Q: An arginine near the start of the target meets both antibody chains. What are the molecules?

A: The target is the addiction module antitoxin RelB from Desulfobacterales, possibly just one domain of it, and the binder is an antibody Fv. All structures and effects here come from computation, not experiment.

Q: These are the starting sequences.

Target: MAYRLIYHADVKNTDLPKIDNKNKAMIKRAIKEHLAMQPEKYGSPLRRTLKGYWKLRVGDYRVIFKISGYDIFILGIMNRKSVYSQINKRVVVQ

Binder: VH: QVHLVQSGAEVKKPGASVKVSCKASGYTFEDYYMHWVRQAPGQRLEWMGWIDLDLGTTRYSQKFQDRVTITRDTSASTAYMELSSLRSEDTAVYYCALQFLNIGMPADLIWGQGTMVTVSS VL: DIVMTQSPDSLAVSLGERATINCKSSQNLFKSVTQKNWLAWYQQKPGQPPKLLFYWGSTRASGVPDRFSGSGSGTDFTLTISSLQAEDVAVYYCHQSYSQYDTFGGGTKVEIK

Co-folded model of the target and the binder:
């Protein structure tokens, strides 16, 4: 059963424009084939300030997401070198 | 600006099928969910289902799931709703409505002009 | 399915007077992930498709006059027209997209007098 994908506005407006077309295509394919179908199988859970969030590794990029029922909230798509320094302003801490 | 243009009015006999098209312009087609909503004369809005325009995955109202099929053609920027085994009570205006599901920018429906489908013997 | 119950079914209000429309959902529409209520209000005039008035319960859509306000949270939501104008005669619908199965309220018809 496929999940409903819900993107943070900054994914389209900030993250994707920084990524070349080849890497965008790889990331979109991974989201479609892995996250939308089996997010817990292909994702890895995060800890500490990102507890409750998950990451999907796609080459040099990380897709940060949260699972809520049959919804996947995609918080960010960023290079592995900068993801953790930049993602915290998008996280809702409980 | 986003514009939705639906196919023209249709007259069908009971037992037939109808396929309504909804062409979208002014944006990247794959970024949205497309809903189909109908309204019988003088009655409330009735949600039929949606399609993820990127993935092609669908969700249908329980009432319609046995008779409705929603598809899309990304190269034509067009979504389709097909309703089979038509009955007189399927006479209604059928709307497509575009939704951009986004955390920072809330999802709301942008509606097509509607397509009247009349089912009569 | 999340049941959306609107009240009243119809409402007659004098020009310049306040109109109040209520919407109750069978489930809480607040998502902690977004910190938002997944509830919208639509206005529909005869022969026209619905037009968005509010999303997230209380956030005004572009071009909606200040006399309209949306309020409430959780399961109880209100659309208010502070001073009814002739062009406000319409049917008003609440709508939830909290679940993967959208539902609309039954509508509230607003008339003059």
């Amino acid at each position: 059963m496929a999940y409903r994908l819900i993107y943070h506005a900054d994914v389209k407006n900030t993250d994707l424009p920084k990524i070349d077309n080849k890497n965008k295509a790889m990331i979109k394919r991974a989201i479609k084939e892995h996250l939308a179908m089996q997010p817990e199988k292909y994702g890895s859970p995060l800890r500490r300030t990102l507890k409750g969030y998950w990451k999907l590794r796609v080459g040099d990029y990380r897709v940060i997401f949260k699972i809520s029922g049959y919804d996947i909230f995609i918080l960010g798509i960023m290079n592995r070198k900068s993801v953790y320094s930049q993602i915290n302003k998008r996280v809702v801490v409980q | 600006q986003v514009h939705l243009v639906q196919s023209g009015a249709e007259v069908k006999k009971p037992g037939a099928s109808v396929k309504v098209s909804c062409k979208a312009s002014g944006y990247t087609f794959e970024d949205y969910y497309m809903h189909w909503v109908r309204q019988a004369p003088g009655q409330r809005l009735e949600w039929m289902g949606w399609i993820d325009l990127d993935l092609g995955t669908t969700r249908y109202s329980q009432k319609f799931q046995d008779r409705v099929t929603i598809t899309r053609d990304t190269s034509a920027s067009t979504a389709y709703m097909e309703l089979s085994s038509l009955r007189s009570e399927d006479t209604a205006v059928y709307y497509c409505a575009l939704q951009f599901l986004n955390i920072g920018m809330p999802a709301d429906l942008i509606w097509g002009q509607g397509t009247m489908v009349t089912v009569s013997s | 399915d999340i049941v959306m119950t609107q009240s009243p079914d119809s409402l007659a209000v004098s020009l310049g007077e306040r109109a109040t429309i209520n919407c109750k959902s069978s489930q809480n529409l607040f998502k902690s992930v977004t910190q938002k209520n997944w509830l919208a209000w639509y206005q529909q005039k005869p022969g026209q498709p619905p037009k968005l008035l509010f999303y997230w319960g209380s956030t005004r859509a572009s071009g909606v006059p200040d006399r309209f306000s949306g309020s409430g949270s959780g399961t109880d939501f209100t659309l208010t027209i502070s001073s009814l104008q002739a062009e406000d005669v319409a049917v008003y619908y609440c709508h939830q997209s909290y679940s993967q199965y959208d539902t609309f309220g039954g509508g509230t018809k607003v008339e003059i007098k």

How do they fit together?

A: That arginine, Arg4, lies in a strand running through Tyr7. Heavy Tyr33 and light CDR3 meet Arg4, heavy CDR3 follows the strand, and light CDR1 covers Phe73. Numbering is sequential along each chain; binder residues are marked heavy or light, and unmarked ones are the target's. Each trial is compared with the incumbent, the best design so far.

Q: The first trial changes heavy Leu55 to Tyr, in CDR2, where leucine touches Leu5 and Lys32. What happens?

A: Predicted binding is essentially unchanged, so leucine stays. Tyrosine keeps Lys32 but loses Leu5; the ring apparently fits without adding anything.

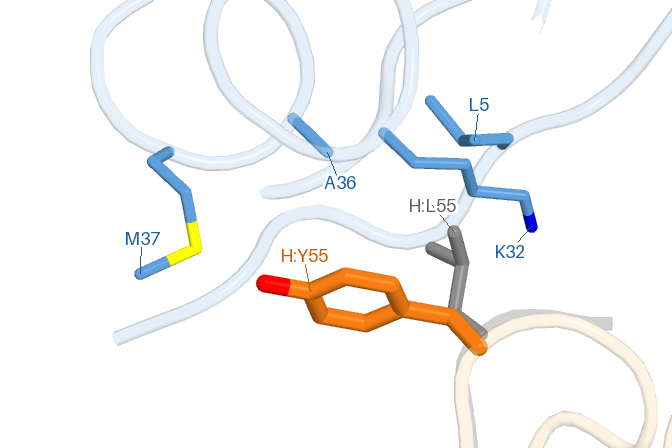
Heavy Leu55 to Tyr near Leu5 and Lys32, with the old side chain gray, the new one orange and target residues blue. These views use one predicted model apiece and draw its polar contacts as dashes; some don't hold up in repeat predictions, and the text doesn't count them.

Q: What about light Val33 to Ala with light Ser99 to Pro? The valine rests against Lys66 and Phe73, and the serine's backbone hydrogen-bonds to Arg4.

A: The pair is predicted to weaken binding sharply and is dropped. No reliable bound arrangement emerges. Alanine may cover Phe73 too poorly, or proline may distort the loop beside Arg4.

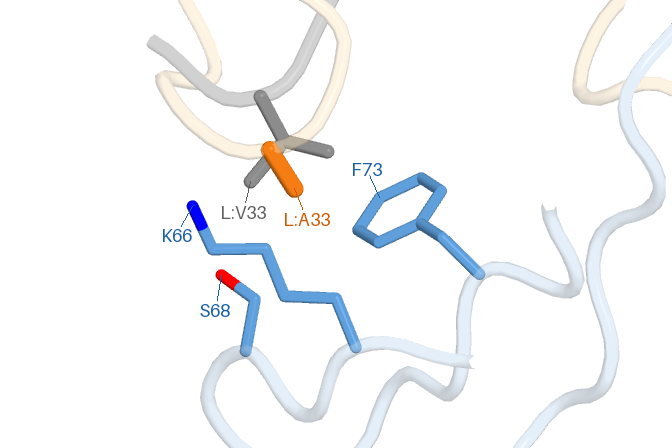
Light Val33 to Ala, with Lys66, Ser68 and Phe73.

Q: In heavy CDR1, Asp31 forms a salt bridge with Lys12, while Tyr33 lies against Arg4 and hydrogen-bonds to the Leu5 backbone. How do heavy Asp31 to Glu and Tyr33 to Arg fare?

A: They are computed to be highly unfavorable and are discarded. The binder's placement becomes uncertain. Glutamate preserves the charge, so the likelier culprit is swapping a ring for a positive charge beside Arg4.

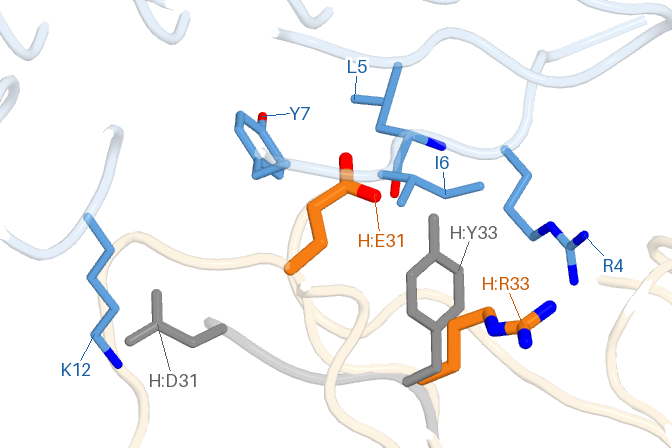
Heavy Asp31 to Glu and Tyr33 to Arg laid onto the earlier pose, with Arg4, Leu5 and Lys12.

Q: Next come heavy Pro106 to Arg and light Gln100 to Arg, both in CDR3 loops. The proline has no stable contact; the glutamine touches Arg4 and hydrogen-bonds to the Tyr70 backbone.

A: This trial is predicted to strengthen binding and becomes the incumbent. Light Arg100 lies against Tyr70 and hydrogen-bonds to it, and heavy Arg59 gains a bond to the Tyr70 backbone while losing Met1. Heavy Arg106 finds no lasting partner. A better grip on Tyr70 is plausible, though neither substitution is isolated.

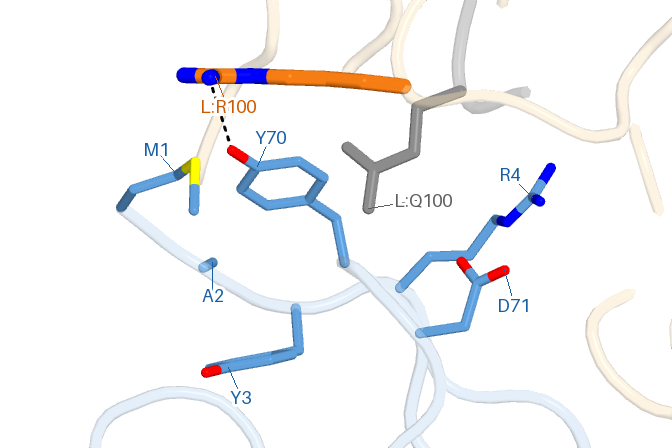
Light Gln100 to Arg, with Arg4, Tyr70 and Asp71.

Q: What about heavy Tyr33 to Glu with heavy Leu101 to Ala? The tyrosine still meets Arg4 and Leu5, and the CDR3 leucine grazes Leu5 through Tyr7.

A: The computed effect is severely unfavorable, with no dependable pose, and neither is kept. Glutamate could in principle pair with Arg4, but probably cannot replace the ring and its hydroxyl. The smaller alanine may contribute too.

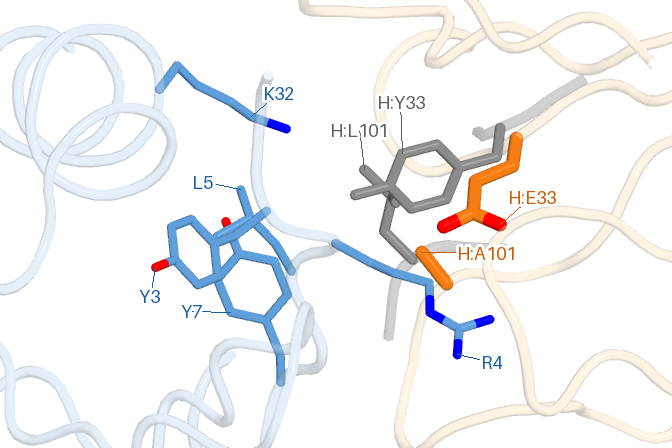
Heavy Leu101 to Ala and Tyr33 to Glu, with Arg4, Leu5 and Tyr7.

Q: Heavy Phe100, in CDR3, leans on Lys12. What does heavy Phe100 to Trp do?

A: It is computed to be neutral, and the incumbent stands. Tryptophan also meets Lys12, and heavy Ile103 picks up His8. Either ring seems adequate against the lysine's long side chain.

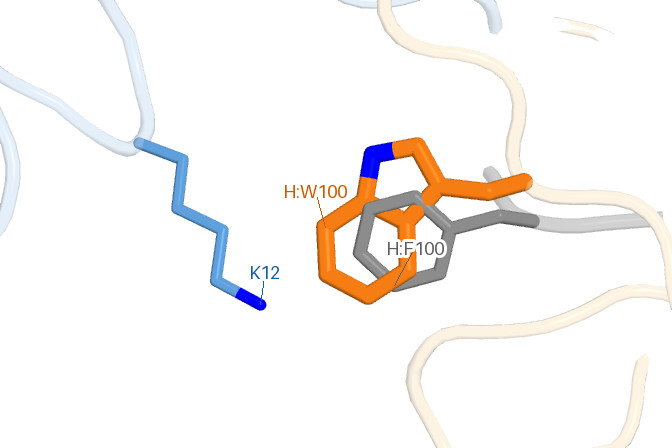
Heavy Phe100 to Trp beside Lys12.

Q: Consider heavy Asp108 to Leu with light Lys31 to Gln. The CDR3 aspartate has no regular partner, and the CDR1 lysine forms a salt bridge with Asp71.

A: Binding is predicted to strengthen, and both are carried forward. Light Gln31 hydrogen-bonds to Ser68 and rests on Phe73, while heavy Leu108 stays out of contact. The binder repositions: heavy Leu55 reaches Leu5 and Lys28, heavy Asp31 pairs with Lys12, and heavy Asp52 loses its salt bridge to Lys32. A neutral amide may suit this partly aromatic patch, but credit could also belong to the leucine or the new seating.

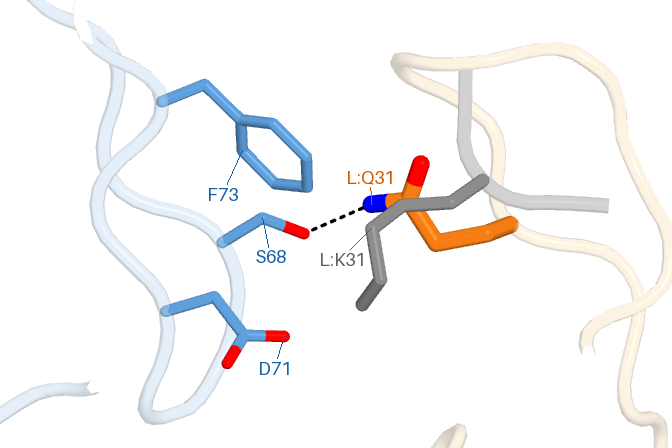
Light Lys31 to Gln, with Ser68, Asp71 and Phe73.

Q: Light Trp38, in CDR1, covers Ile6 and Phe73, and light Arg100 touches Met1 and bonds to Tyr70. What follows from light Trp38 to Glu and Arg100 to Phe?

A: A large weakening of binding is predicted, so both are rejected. Glutamate disengages, and phenylalanine keeps Met1 and Tyr70 without the hydrogen bond. The binder moves, and heavy Ile103 loses Ile6 and its backbone bond to Tyr7. Putting a charge on the hydrophobic patch probably accounts for part of this.

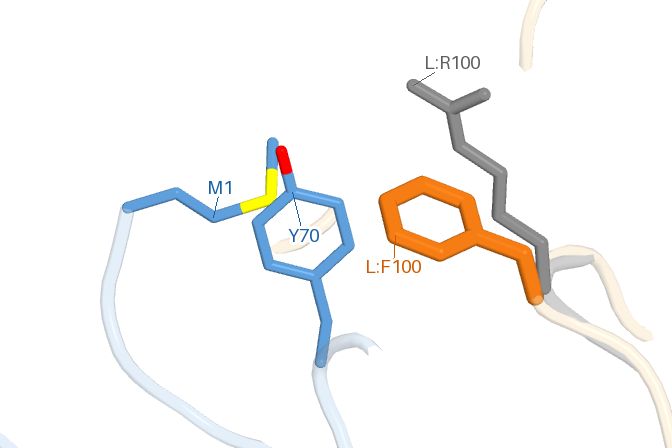
Light Arg100 to Phe with Met1 and Tyr70, the old binder laid onto the new pose.

Q: Heavy Arg106 now touches Ile6, close to the positive Arg4, and light Ser99 only brushes Arg4. How about heavy Arg106 to Tyr with light Ser99 to Gly?

A: Predicted binding hardly moves, and neither is adopted. Tyrosine makes no persistent contact, and glycine skims Tyr70. Heavy Leu101 gains Arg4 but loses a backbone bond to Tyr7. Any relief of repulsion may be offset by lost contacts.

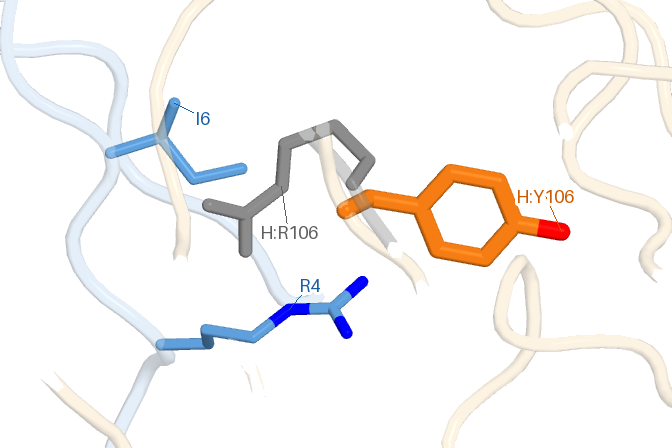
Heavy Arg106 to Tyr, with Arg4 and Ile6.

Q: And heavy Arg106 to Phe with light Arg100 to Ile, starting from the same contacts at Ile6, Met1 and Tyr70?

A: That combination is computed to be unfavorable, and both arginines stay. Phenylalanine keeps Ile6. Isoleucine touches Tyr70 without a hydrogen bond and loses Met1, as do heavy Arg59 and light Tyr101. Since heavy 106 accepts a ring in the previous trial, the shorter side chain at light 100 is the likelier cause.

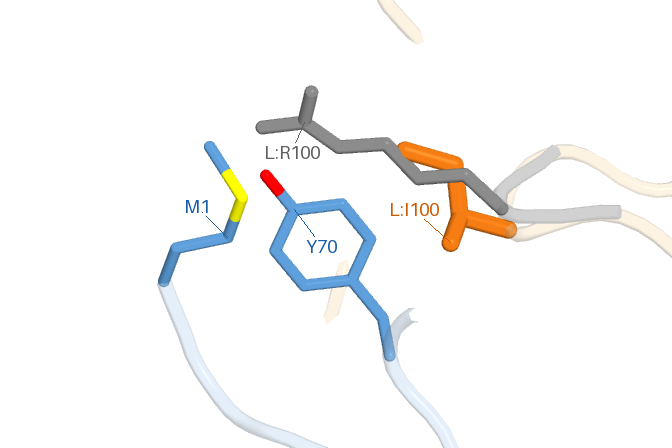
Light Arg100 to Ile, with Met1 and Tyr70.

Q: Heavy Asn102, in CDR3, sits against Tyr7. What comes of heavy Asn102 to Thr?

A: This substitution is computed to be favorable and joins the incumbent. Threonine touches the same Tyr7, so the contacts do not explain the gain. Its branched side chain might favor an extended backbone alongside the target strand.

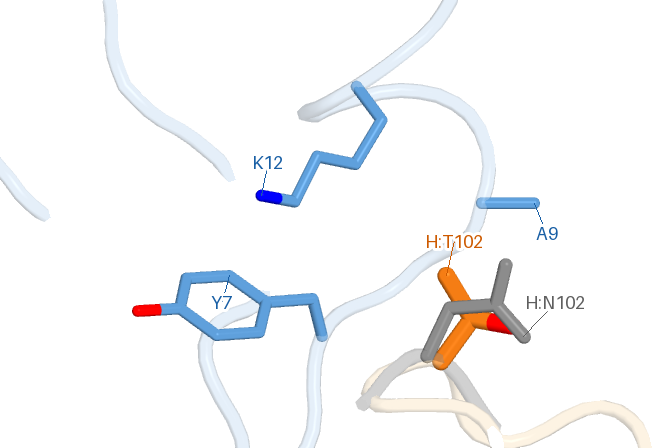
Heavy Asn102 to Thr, with Tyr7, Ala9 and Lys12.

Q: What about heavy Gly104 to Glu with light Ser99 to Gly? The CDR3 glycine has no consistent contact, and the serine grazes Arg4.

A: No real change in binding is predicted, and the incumbent remains. Glutamate reaches Ala9, and the new glycine still grazes Arg4. The serine side chain appears dispensable.

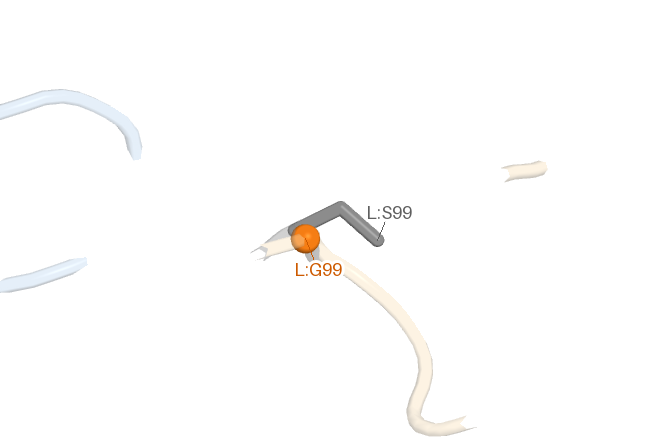
Light Ser99 to Gly, with no target residue near enough to draw.

Q: Take heavy Tyr33 to Trp and heavy Arg106 to Leu. The tyrosine meets Arg4 and bonds to the Leu5 backbone; the arginine touches Ile6 near Arg4.

A: Together they are predicted to weaken binding and are set aside. Tryptophan spreads over Arg4, Leu5 and Ile6 but lacks the hydrogen bond, while leucine retains Ile6. Extra surface may not make up for the tyrosine hydroxyl.

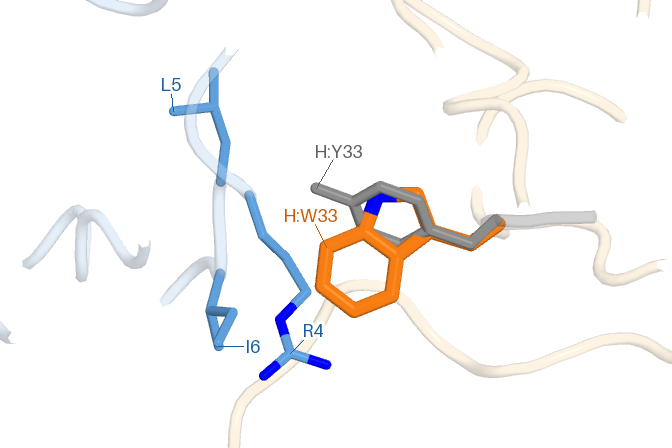
Heavy Tyr33 to Trp, with Arg4, Leu5 and Ile6.

Q: Heavy Leu55 now touches Leu5, Lys28 and Lys32, with a backbone bond to Lys32. How does heavy Leu55 to Phe fare with light Ser99 to Asp, at the edge of Arg4?

A: The result is computed to be unfavorable, and neither stays. Phenylalanine meets Lys32 and Glu33, giving up Leu5, Lys28 and the bond. Aspartate only brushes Arg4, and new salt bridges from heavy Asp52 and Asp54 to Lys32 do not compensate. Leucine may fit this pose better, but tyrosine's earlier neutrality leaves the aspartate under suspicion too.

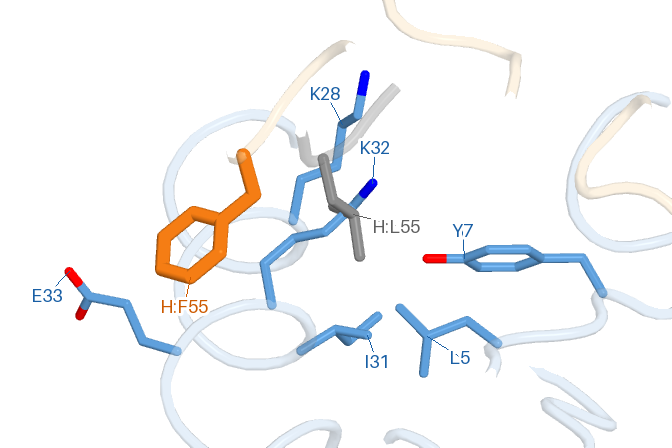
Heavy Leu55 to Phe, with Leu5, Lys28, Lys32 and Glu33.

Q: Heavy Trp50, in CDR2, lies against Arg4, and heavy Leu101 touches Tyr7 and pairs with its backbone. What of heavy Trp50 to Tyr and Leu101 to Ala?

A: Binding is predicted to weaken, so the incumbent holds. Both replacements keep those contacts, although light Tyr101 loses Met1. The contacts explain little; smaller side chains may simply fill the interface less well.

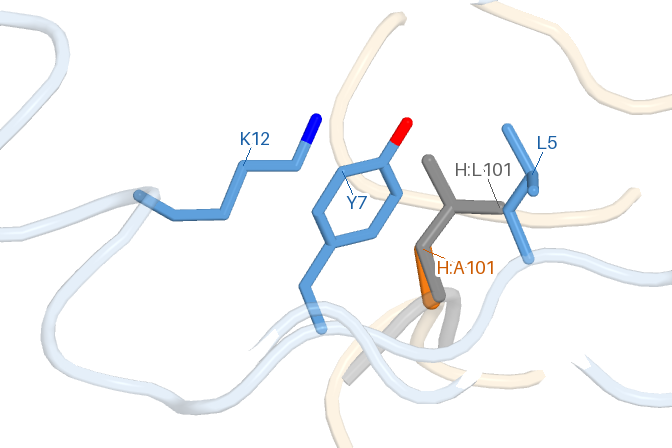
Heavy Leu101 to Ala, with Leu5, Tyr7 and Lys12.

Q: In light CDR3, Tyr98 skims Arg4 and Asp71, and Asp102 skims Arg4. What about light Tyr98 to His and Asp102 to Ser?

A: They are computed to be strongly unfavorable and are dropped. Histidine keeps the faint contacts, serine has none, and heavy Leu55 loses Leu5, Lys28 and its bond to Lys32. Local contacts hardly explain so large an effect. The original residues may shape the loop, or the aspartate may offset the charge of Arg4.

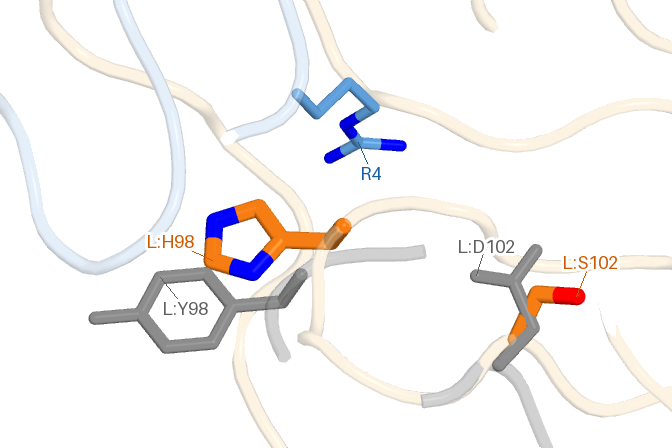
Light Tyr98 to His and Asp102 to Ser, with Arg4.

Q: Heavy Leu101 and Ile103 both pair with the Tyr7 backbone, and the isoleucine covers Ile6 and Phe73. What happens with heavy Leu101 to Lys and Ile103 to Pro?

A: The pair is predicted to weaken binding greatly and is rejected. Both backbone bonds vanish, and the new residues merely graze the strand, although heavy Arg106 gains a salt bridge to Asp71. Proline has no amide hydrogen to donate, which likely disrupts the pairing; lysine may add repulsion near Lys12.

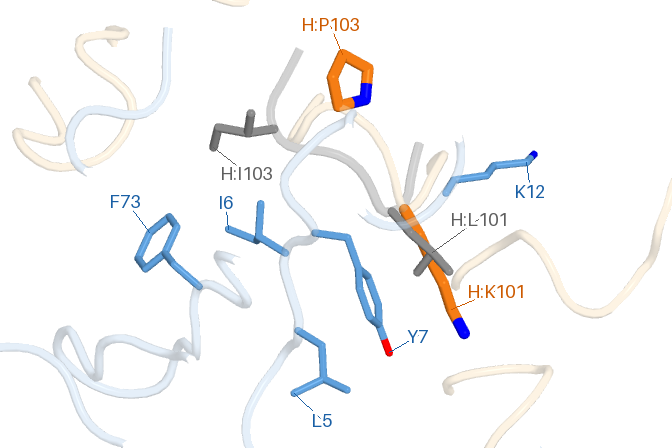
Heavy Ile103 to Pro and Leu101 to Lys, with Ile6, Tyr7, Lys12 and Phe73.

Q: What about heavy Ile103 to Phe with light Arg100 to Gly? The isoleucine engages Ile6, Tyr7 and Phe73, and the arginine Met1 and Tyr70.

A: This is computed to be unfavorable and is not kept. Phenylalanine preserves the backbone bond and extends to His8, but glycine abandons Met1 and Tyr70. That loss is the likelier cause, though the ring is not tested alone.

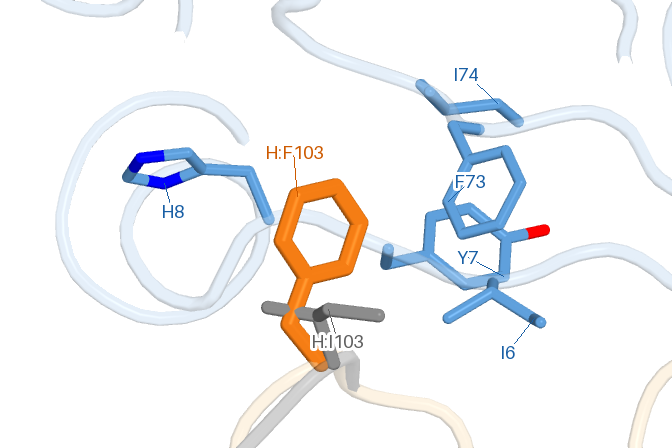
Heavy Ile103 to Phe, with Ile6, Tyr7, His8 and Phe73.

Q: Which design is best overall?

A: It carries heavy Asn102 to Thr, Pro106 to Arg and Asp108 to Leu, plus light Lys31 to Gln and Gln100 to Arg. It is predicted to bind far more strongly than the start, with a confidently modelled interface.

Its sequence is: VH: QVHLVQSGAEVKKPGASVKVSCKASGYTFEDYYMHWVRQAPGQRLEWMGWIDLDLGTTRYSQKFQDRVTITRDTSASTAYMELSSLRSEDTAVYYCALQFLTIGMRALLIWGQGTMVTVSS VL: DIVMTQSPDSLAVSLGERATINCKSSQNLFQSVTQKNWLAWYQQKPGQPPKLLFYWGSTRASGVPDRFSGSGSGTDFTLTISSLQAEDVAVYYCHQSYSRYDTFGGGTKVEIK

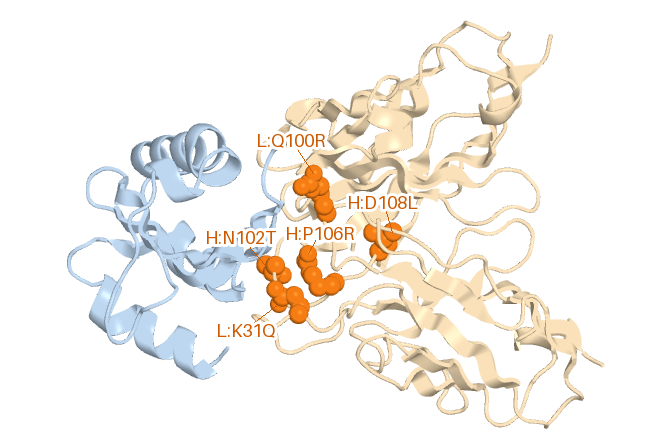
The whole final complex, with the target pale blue, the binder pale orange and the changed side chains as orange spheres.

Q: What does this target want from a binder?

A: The predictions favor a heavy CDR3 that pairs with the Tyr7 backbone through Leu101 and Ile103, with threonine between them, the only gain traced to a single substitution. Arg4 is best flanked by aromatic heavy Tyr33 and Trp50, with the tyrosine also bonding to Leu5. Ile6 and Phe73 suit hydrophobic cover from heavy Ile103 and light Val33 and Trp38, beside a neutral light Gln31 that reaches Ser68. Met1 and Tyr70 favor a long hydrogen-bonding side chain such as light Arg100, while heavy Leu55 fits between Leu5 and the helix lysines.

Mostly from paired substitutions, the predictions argue against charges at heavy 33 or light 38, prolines at heavy 103 or light 99, loss of the hydrogen bond at light 100, and replacing light Tyr98 and Asp102 together. Extra bulk or another salt bridge does not by itself assure stronger predicted binding.